# Nanobody edits against the flagellar protein FliS

The helical face of FliS from Thermoleophilia poses a mixed chemical problem. Leucine and isoleucine side chains lie among threonines, a histidine and charged residues, so a binder has to cover nonpolar surface while leaving polar groups with partners or access to water. All structures and binding outcomes here come from computation, and none has been measured.

Target sequence: MHADPRPHVVETARPDELVLLLFGGAVRFGREAVMAFEAGDRDRGLARIARVRAILHELDDKLDRKAGTIGRHLGAIYDYLLRRLDPDSVTAEGTREVISDIETLAETWSVLVERRDAELAEA

Starting nanobody (VHH): QVQLQESGGGLVQPGGSLRLSCAASGDISGGLFSGWYRQSPGKQRELVATIDLNNHTFHVYSVKGRFTISRENAKNAWYLQMNSLKPEDTGVYYCHAILSIVDDSWGQGTQVTVSS

Predicted starting complex, target first:
């Protein structure tokens, strides 16, 4: 981890750090949705799914689709995840699969950011 | 720059199968994503499936259960097994590799036509 937090710029996380925080929030709300669905409380489960979906939309809105193909690629993945979380059909099992996908994306995102930072530092 | 070449496209009847292959000119084992896009006439290129650096796969909803992406790092190659093909799957299929935020490559495309 090579973050360089400056003391006077602590009010705003880096865009890359915000993405990781959003992934983390989506995982947490997703786990709560699974617990609610398994307890038979579909209304509470759907309320948590709505939080996950809002986070995915926020992630999609933050994409820089002009910075190359990675933004378009991530956008397509987010659309896939949103379709998996359709409130009319979502299940605990489907939500678990989405949580696993998001956890994997967070790991890949961390590597992507580390490689970009290394490339820029060498320039 | 890694160069990518698709193969395995062709004409097939509905319900049939095809297997697309993408061969890379260099090492892709550290790549972030290896995937497949498709483009239907008059439409934008869209993601079909991708596999990340940890071998986790993502398939768009319209192909989930019918298409399977896989990768062979030792051969610098990845594949798309396409089963239960529908006319809607017709298009040019491109392999795509993202090695870093600034380094990605596209293949030239291979035609898949699903018609009776």
């Amino acid at each position: 981890m090579h973050a360089d937090p400056r003391p006077h710029v602590v009010e705003t996380a880096r865009p890359d750090e915000l993405v990781l925080l959003l992934f983390g929030g989506a995982v947490r709300f997703g786990r709560e949705a699974v617990m609610a669905f398994e307890a038979g409380d579909r209304d509470r489960g759907l309320a948590r799914i709505a939080r996950v979906r809002a986070i995915l939309h926020e992630l999609d809105d933050k994409l820089d689709r002009k910075a190359g193909t990675i933004g378009r690629h991530l956008g397509a993945i987010y659309d896939y995840l949103l379709r998996r979380l359709d409130p009319d059909s979502v299940t605990a099992e489907g939500t678990r699969e989405v949580i696993s996908d998001i956890e994997t994306l967070a790991e890949t995102w961390s590597v992507l950011v580390e490689r970009r930072d290394a490339e820029l530092a060498e320039a | 720059q890694v160069q990518l070449q698709e193969s395995g496209g062709g004409l097939v009847q509905p319900g049939g199968s095809l297997r697309l292959s993408c061969a890379a000119s260099g090492d892709i084992s550290g790549g972030l994503f290896s995937g497949w896009y498709r483009q239907s006439p008059g439409k934008q290129r869209e993601l079909v499936a991708t596999i990340d650096l940890n071998n986790h796969t993502f398939h768009v909803y319209s192909v989930k259960g019918r298409f399977t992406i896989s990768r062979e790092n030792a051969k610098n190659a990845w594949y798309l097994q396409m089963n239960s093909l529908k006319p809607e799957d017709t298009g040019v299929y491109y392999c795509h590799a993202i090695l870093s935020i600034v380094d990605d490559s596209w293949g030239q495309g291979t035609q898949v036509t699903v018609s009776s």

Numbering is sequential along each chain, not by an antibody scheme. Each variant is made from the running best, initially the starting nanobody, and compared with it.

## F33D

Binder Phe33, in CDR1, rests against target Ile70, His73, Ile77 and Thr108. With aspartate there, the variant is a poorer predicted binder and has no reliable pose. A charge is probably costly to bury on this largely nonpolar patch.

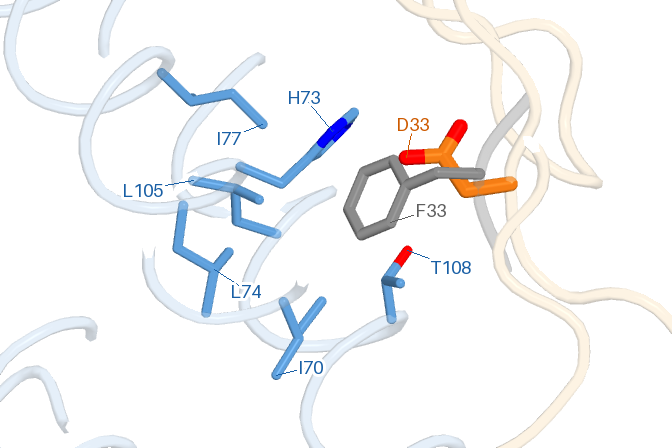
F33D laid onto the earlier pose near target Ile70, His73, Ile77 and Thr108, with the old side chain gray, the new one orange and target residues blue. Dashes in these pictures mark polar contacts in a single prediction; some don't hold up in repeat predictions, and the text doesn't count them.

## I101T

In CDR3, binder Ile101 lies against target Leu112 and Arg116. The threonine variant is about as good a predicted binder, and the running best is unchanged. Thr101 keeps both contacts, perhaps through its similar branched shape, although binder His96 loses its hydrogen bond to target Thr69.

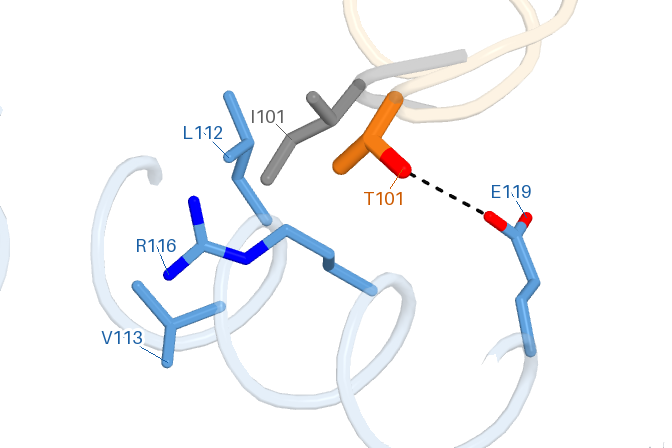
I101T beside target Leu112, Val113 and Arg116.

## T50V/H96F

Binder Thr50 in CDR2 touches and hydrogen-bonds to target His73, while binder His96 in CDR3 bonds to target Thr69. Making both nonpolar gives a poorer predicted binder whose placement is uncertain. Neither new side chain can form those bonds, a plausible cost that cannot be assigned to either edit alone.

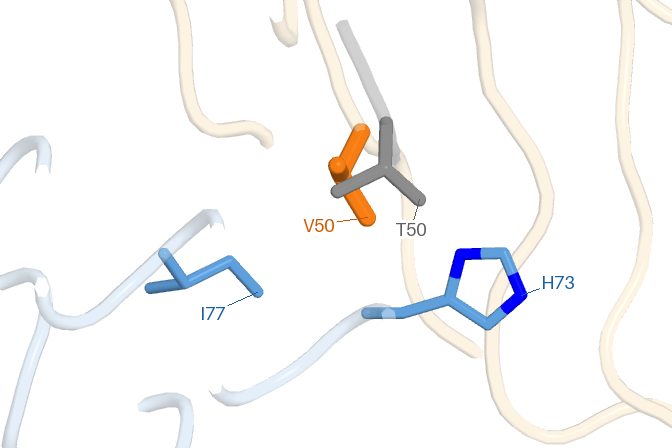
T50V with target His73 and Ile77.

## F33Y/L53N

This variant adds a hydroxyl to binder Phe33, on the target patch around Ile77, and puts an amide at CDR2 Leu53, which contacts target Thr108 and Val111. It is a poorer predicted binder, with no dependable pose. Either polar group could be unwelcome where hydrocarbon previously meets the target.

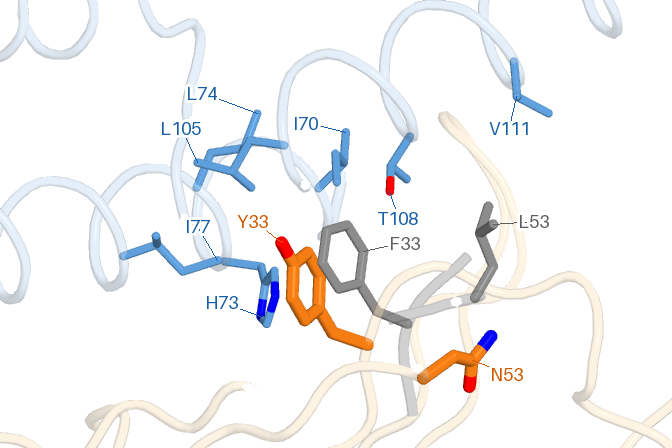
F33Y/L53N near target Ile70, Ile77, Thr108 and Val111.

## I98A

Binder Ile98 in CDR3 leans on target Ile70 and His73. Trimming it to alanine yields a poorer predicted binder that cannot be placed with confidence. As a lone edit, it suggests that the isoleucine's bulk provides useful packing.

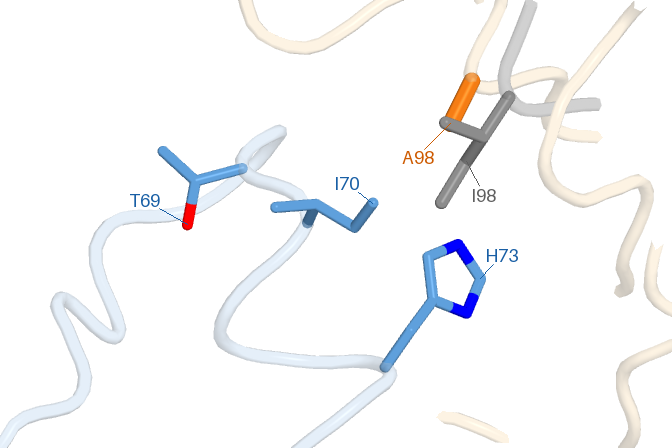
I98A next to target Thr69, Ile70 and His73.

## L32Q/S100H

Glutamine replaces binder Leu32, a CDR1 contact with target Leu112, and histidine replaces binder Ser100, which grazes target Glu119 from CDR3. The result is a poorer predicted binder without a settled pose. An amide may suit Leu112 badly, but the histidine could also be responsible.

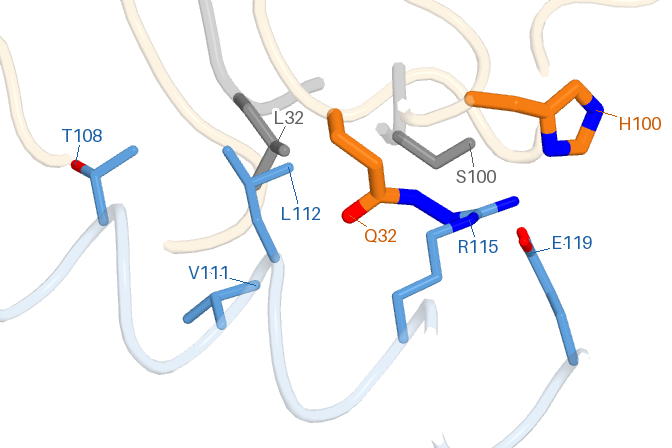
L32Q/S100H with target Leu112, Arg115 and Glu119.

## N54H/F58V

Both edits fall in the binder's CDR2, where Asn54 brushes target Glu107 and Phe58 covers target Ile77 and Asp101. This variant is a poorer predicted binder, and its contacts are uncertain. Valine probably cannot span the surface that the ring covers, though the two effects are not separated.

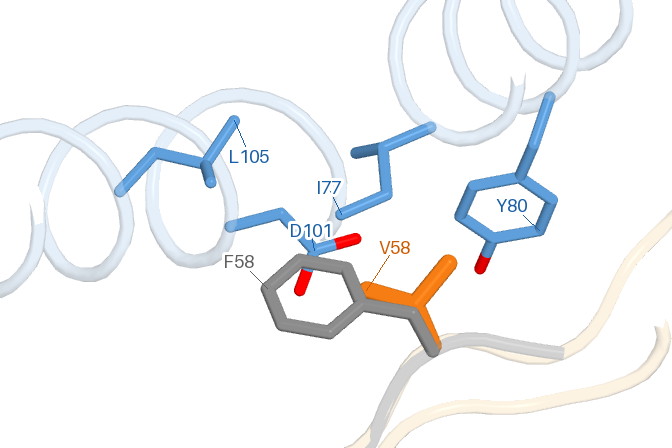
F58V laid onto the earlier pose by target Ile77, Tyr80, Asp101 and Leu105.

## L32A/L99R

Binder Leu32, against target Leu112, shrinks to alanine, and CDR3 Leu99, just touching target Arg115, becomes arginine. The pair makes a better predicted binder and becomes the running best.

Ala32 still meets target Leu112, while Arg99 only skims Leu112 and Arg115. Elsewhere, binder Phe33 gains target Leu105, and binder Ile101 gains target Val113. A smaller, still nonpolar residue at position 32 may let the loops settle closer, but neither edit is tested alone.

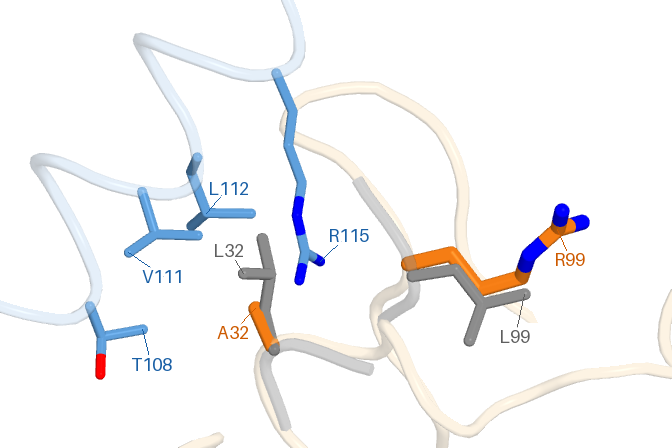
L32A/L99R near target Val111, Leu112 and Arg115.

## L53I/N55G

In CDR2, binder Leu53 now contacts target Val111, and binder Asn55 has no lasting target contact. Isoleucine and glycine give a better predicted binder, and both are carried forward.

Ile53 reaches target Thr108 as well as Val111, and binder Asp52 also gains packing against Thr108. Gly55 finds no steady partner. The altered branching, glycine's backbone freedom or both may improve the loop's fit.

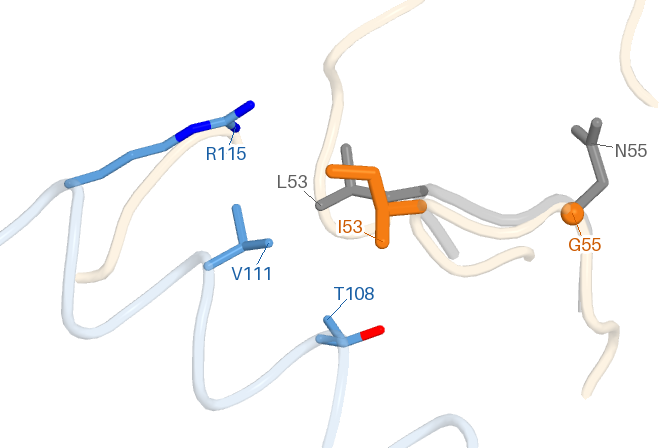
L53I/N55G with target Thr108, Val111 and Arg115.

## F33D in the edited background

Binder Phe33 now nestles among target Ile70, His73, Leu74, Ile77, Leu105 and Thr108. Aspartate here makes a far poorer predicted binder, with no trustworthy pose. The likely cause is again a short, charged group replacing a ring in hydrophobic surroundings.

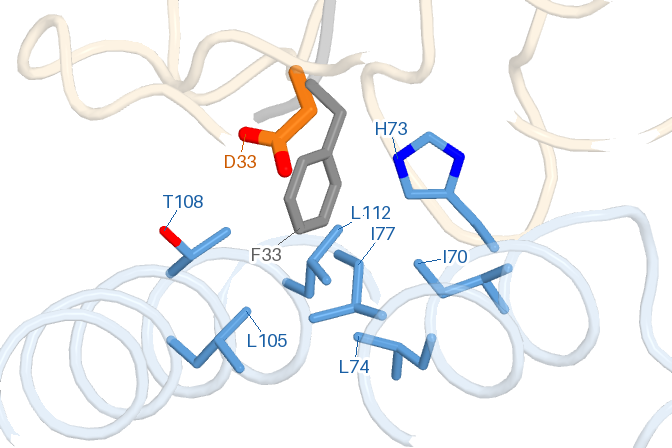
F33D laid onto the earlier pose among target Ile70, Leu74, Ile77 and Leu105.

## D52A

Binder Asp52 in CDR2 sits against target Thr104 and Thr108 and hydrogen-bonds to both. The alanine variant is a better predicted binder and takes over as the running best.

Ala52 makes only faint contact with these threonines, so the contacts do not explain the gain. One possibility is that stripping water from the carboxylate costs more than its hydrogen bonds repay.

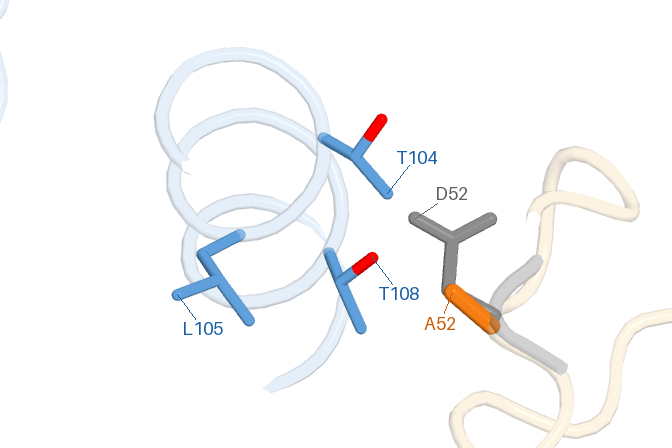
D52A beside target Thr104, Leu105 and Thr108.

## F33S/S100R

Serine replaces binder Phe33 in the target patch around Ile77 and Leu105, and arginine replaces binder Ser100, which lightly touches target Leu112 and Glu119. A far poorer predicted binder results, with no clear placement. Loss of the ring is the likelier cause given F33D, although the arginine may contribute.

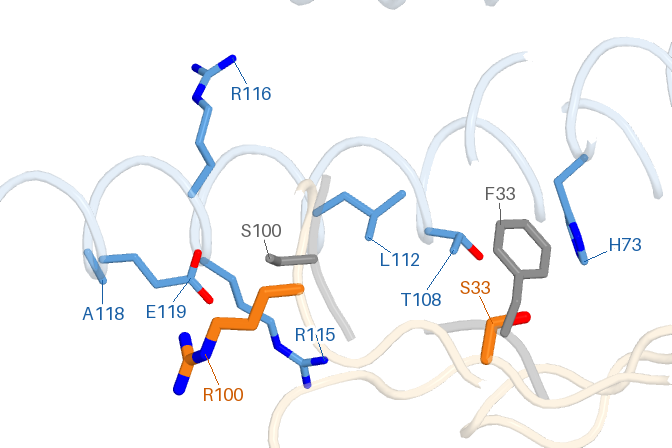
F33S/S100R laid onto the earlier pose near target His73, Thr108, Leu112 and Glu119.

## G31K/H96R

Binder Gly31 in CDR1 has marginal contact with target Arg115, as binder His96 now does with target Thr69 and His73. With lysine and arginine in their places, the variant is a far poorer predicted binder and lacks a reliable pose. Lysine may repel target Arg115, or the long arginine may crowd the interface.

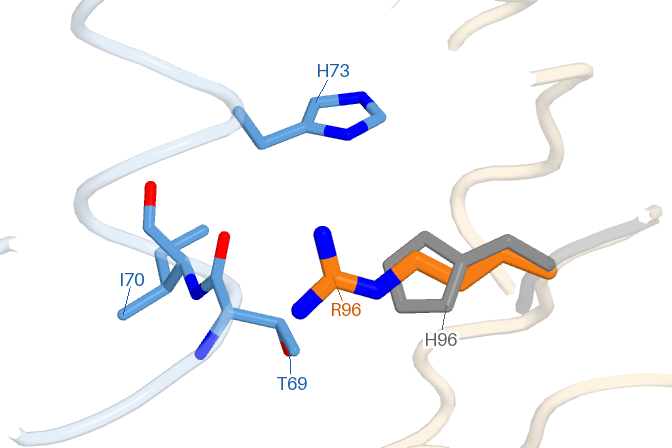
H96R laid onto the earlier pose by target Thr69 and His73.

## I101F

Binder Ile101 now contacts target Trp109, Leu112 and Val113. Phenylalanine makes this a better predicted binder, and the edit is kept.

The ring retains those partners and adds target Ile70 and Arg116. It seems to fill a broad, mostly nonpolar site that the shorter isoleucine and threonine cover only in part.

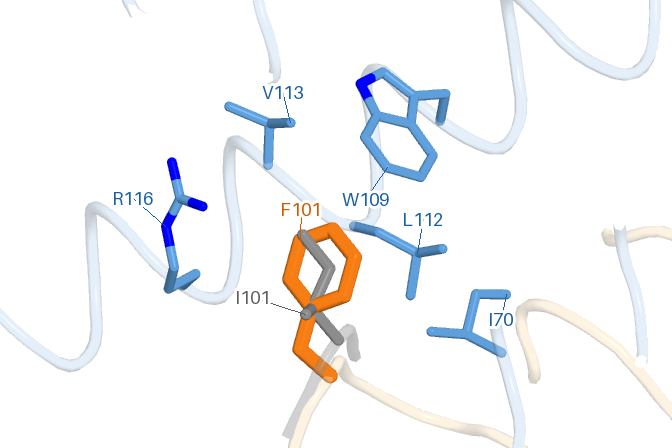
I101F among target Ile70, Trp109, Leu112, Val113 and Arg116.

## F33H/D104R

Binder Phe33, against target Ile70, His73, Ile77 and Thr108, becomes histidine. Binder Asp104 in CDR3, hydrogen-bonded to target Thr69, becomes arginine. Together they give a far poorer predicted binder of uncertain pose. The more polar ring, the loss of a hydrogen-bond acceptor or both could account for it.

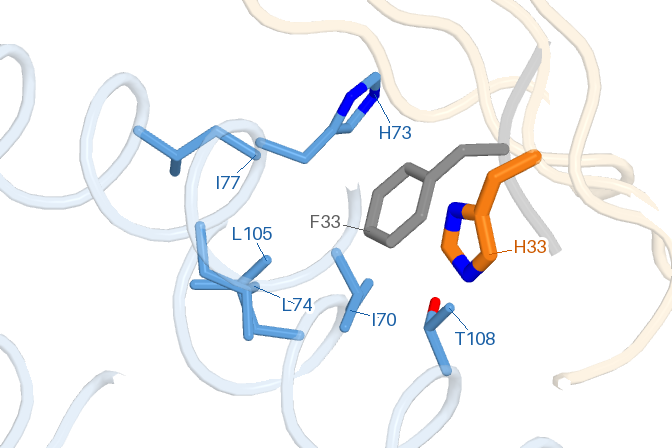
F33H laid onto the earlier pose near target Ile70, His73, Ile77 and Thr108.

## N54P

Binder Asn54 now hydrogen-bonds to target Thr104 and Glu107 and lies against the latter. The proline variant is a poorer predicted binder. Pro54 scarcely reaches Glu107, although binder Ile53 gains packing with target Glu107 and Thr108 and a backbone hydrogen bond to Thr108. These gains apparently fail to offset the lost amide bonds or a stiffer loop.

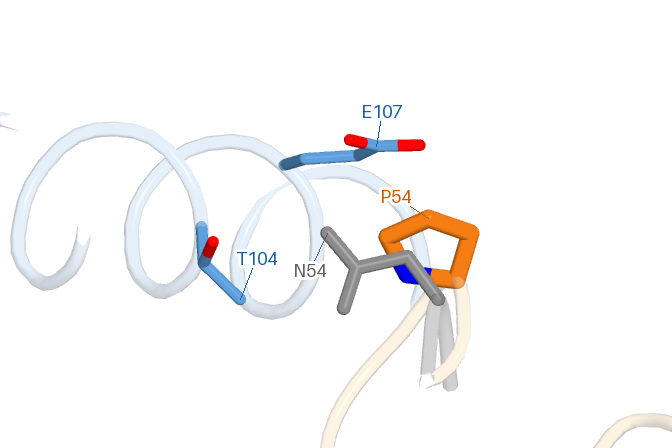
N54P with target Thr104 and Glu107.

## R99H

Binder Arg99 has a backbone hydrogen bond to target Arg115. With histidine, the variant is a comparable predicted binder, so arginine stays. The bond persists, which suggests that it depends little on the side chain.

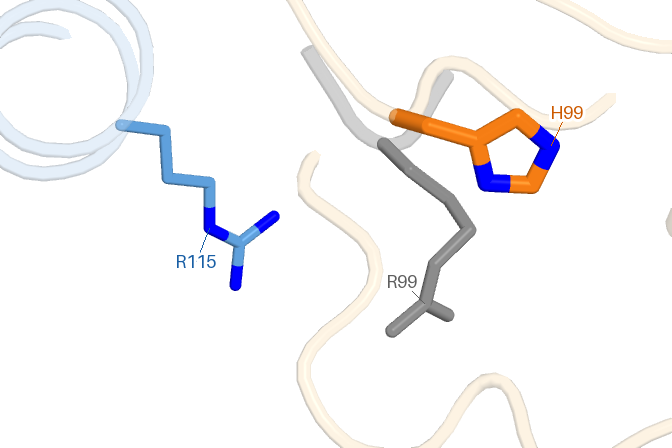
R99H beside target Arg115.

## G31N

Binder Gly31 has no stable target contact at this stage. Asparagine there produces a better predicted binder, the new running best. Asn31 has no steady partner either. Binder His56 gains packing with target Ser100 and loses it with target Asp101, while binder Ile53 loses target Val111. These shifts offer no clear explanation.

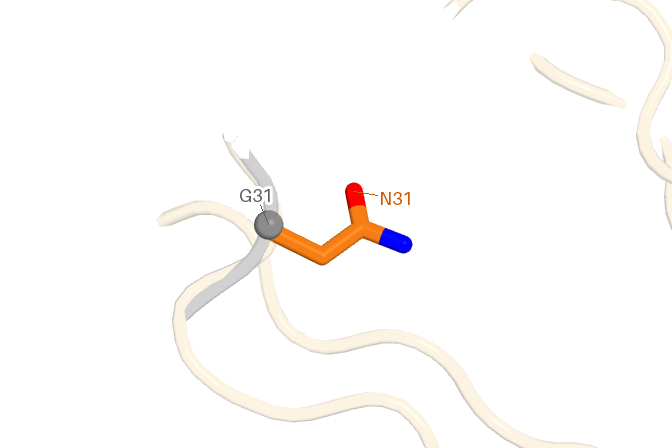
G31N, with no target residue close enough to be drawn.

## G31N/L32A/D52A/L53I/N55G/L99R/I101F

The overall best design carries these edits. It is a far better predicted binder than the starting nanobody, and its interface is modelled with confidence.

Final sequence: QVQLQESGGGLVQPGGSLRLSCAASGDISGNAFSGWYRQSPGKQRELVATIAINGHTFHVYSVKGRFTISRENAKNAWYLQMNSLKPEDTGVYYCHAIRSFVDDSWGQGTQVTVSS

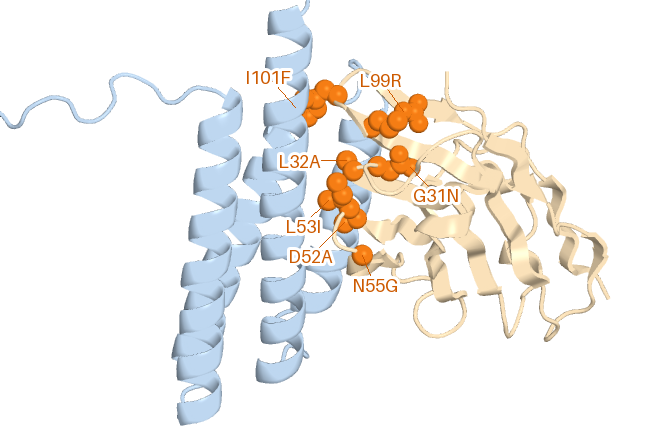
The final complex, with the target pale blue, the binder pale orange and side chains that differ from the start as orange spheres.

## What this target wants from a binder

The predictions favor a hydrophobic core in which binder Phe33 fills the target patch around Ile70, Leu74, Ile77 and Leu105, and binder Phe101 covers target Trp109, Leu112 and Val113. Binder Ile98 adds useful bulk against target Ile70 and His73. Binder Phe58 extends the packing, although its only test is a paired edit.

Around this core, the favored design keeps hydrogen bonds from binder Tyr37 and Thr50 to target His73, from binder Asn54 to target Thr104 and Glu107, and from binder Asp104 to target Thr69. Binder positions 30 and 99 hold target Arg115 through backbone bonds. On the binder, alanine is preferred to aspartate at 52 and asparagine to glycine at 31, while Ala32, Ile53, Gly55 and Arg99 have support only in pairs.

The predictions argue against aspartate at binder position 33, trimming Ile98 and putting proline at 54. Paired edits also caution, less firmly, against other polar replacements for Phe33 and against long positive side chains at 31, 96 and 104.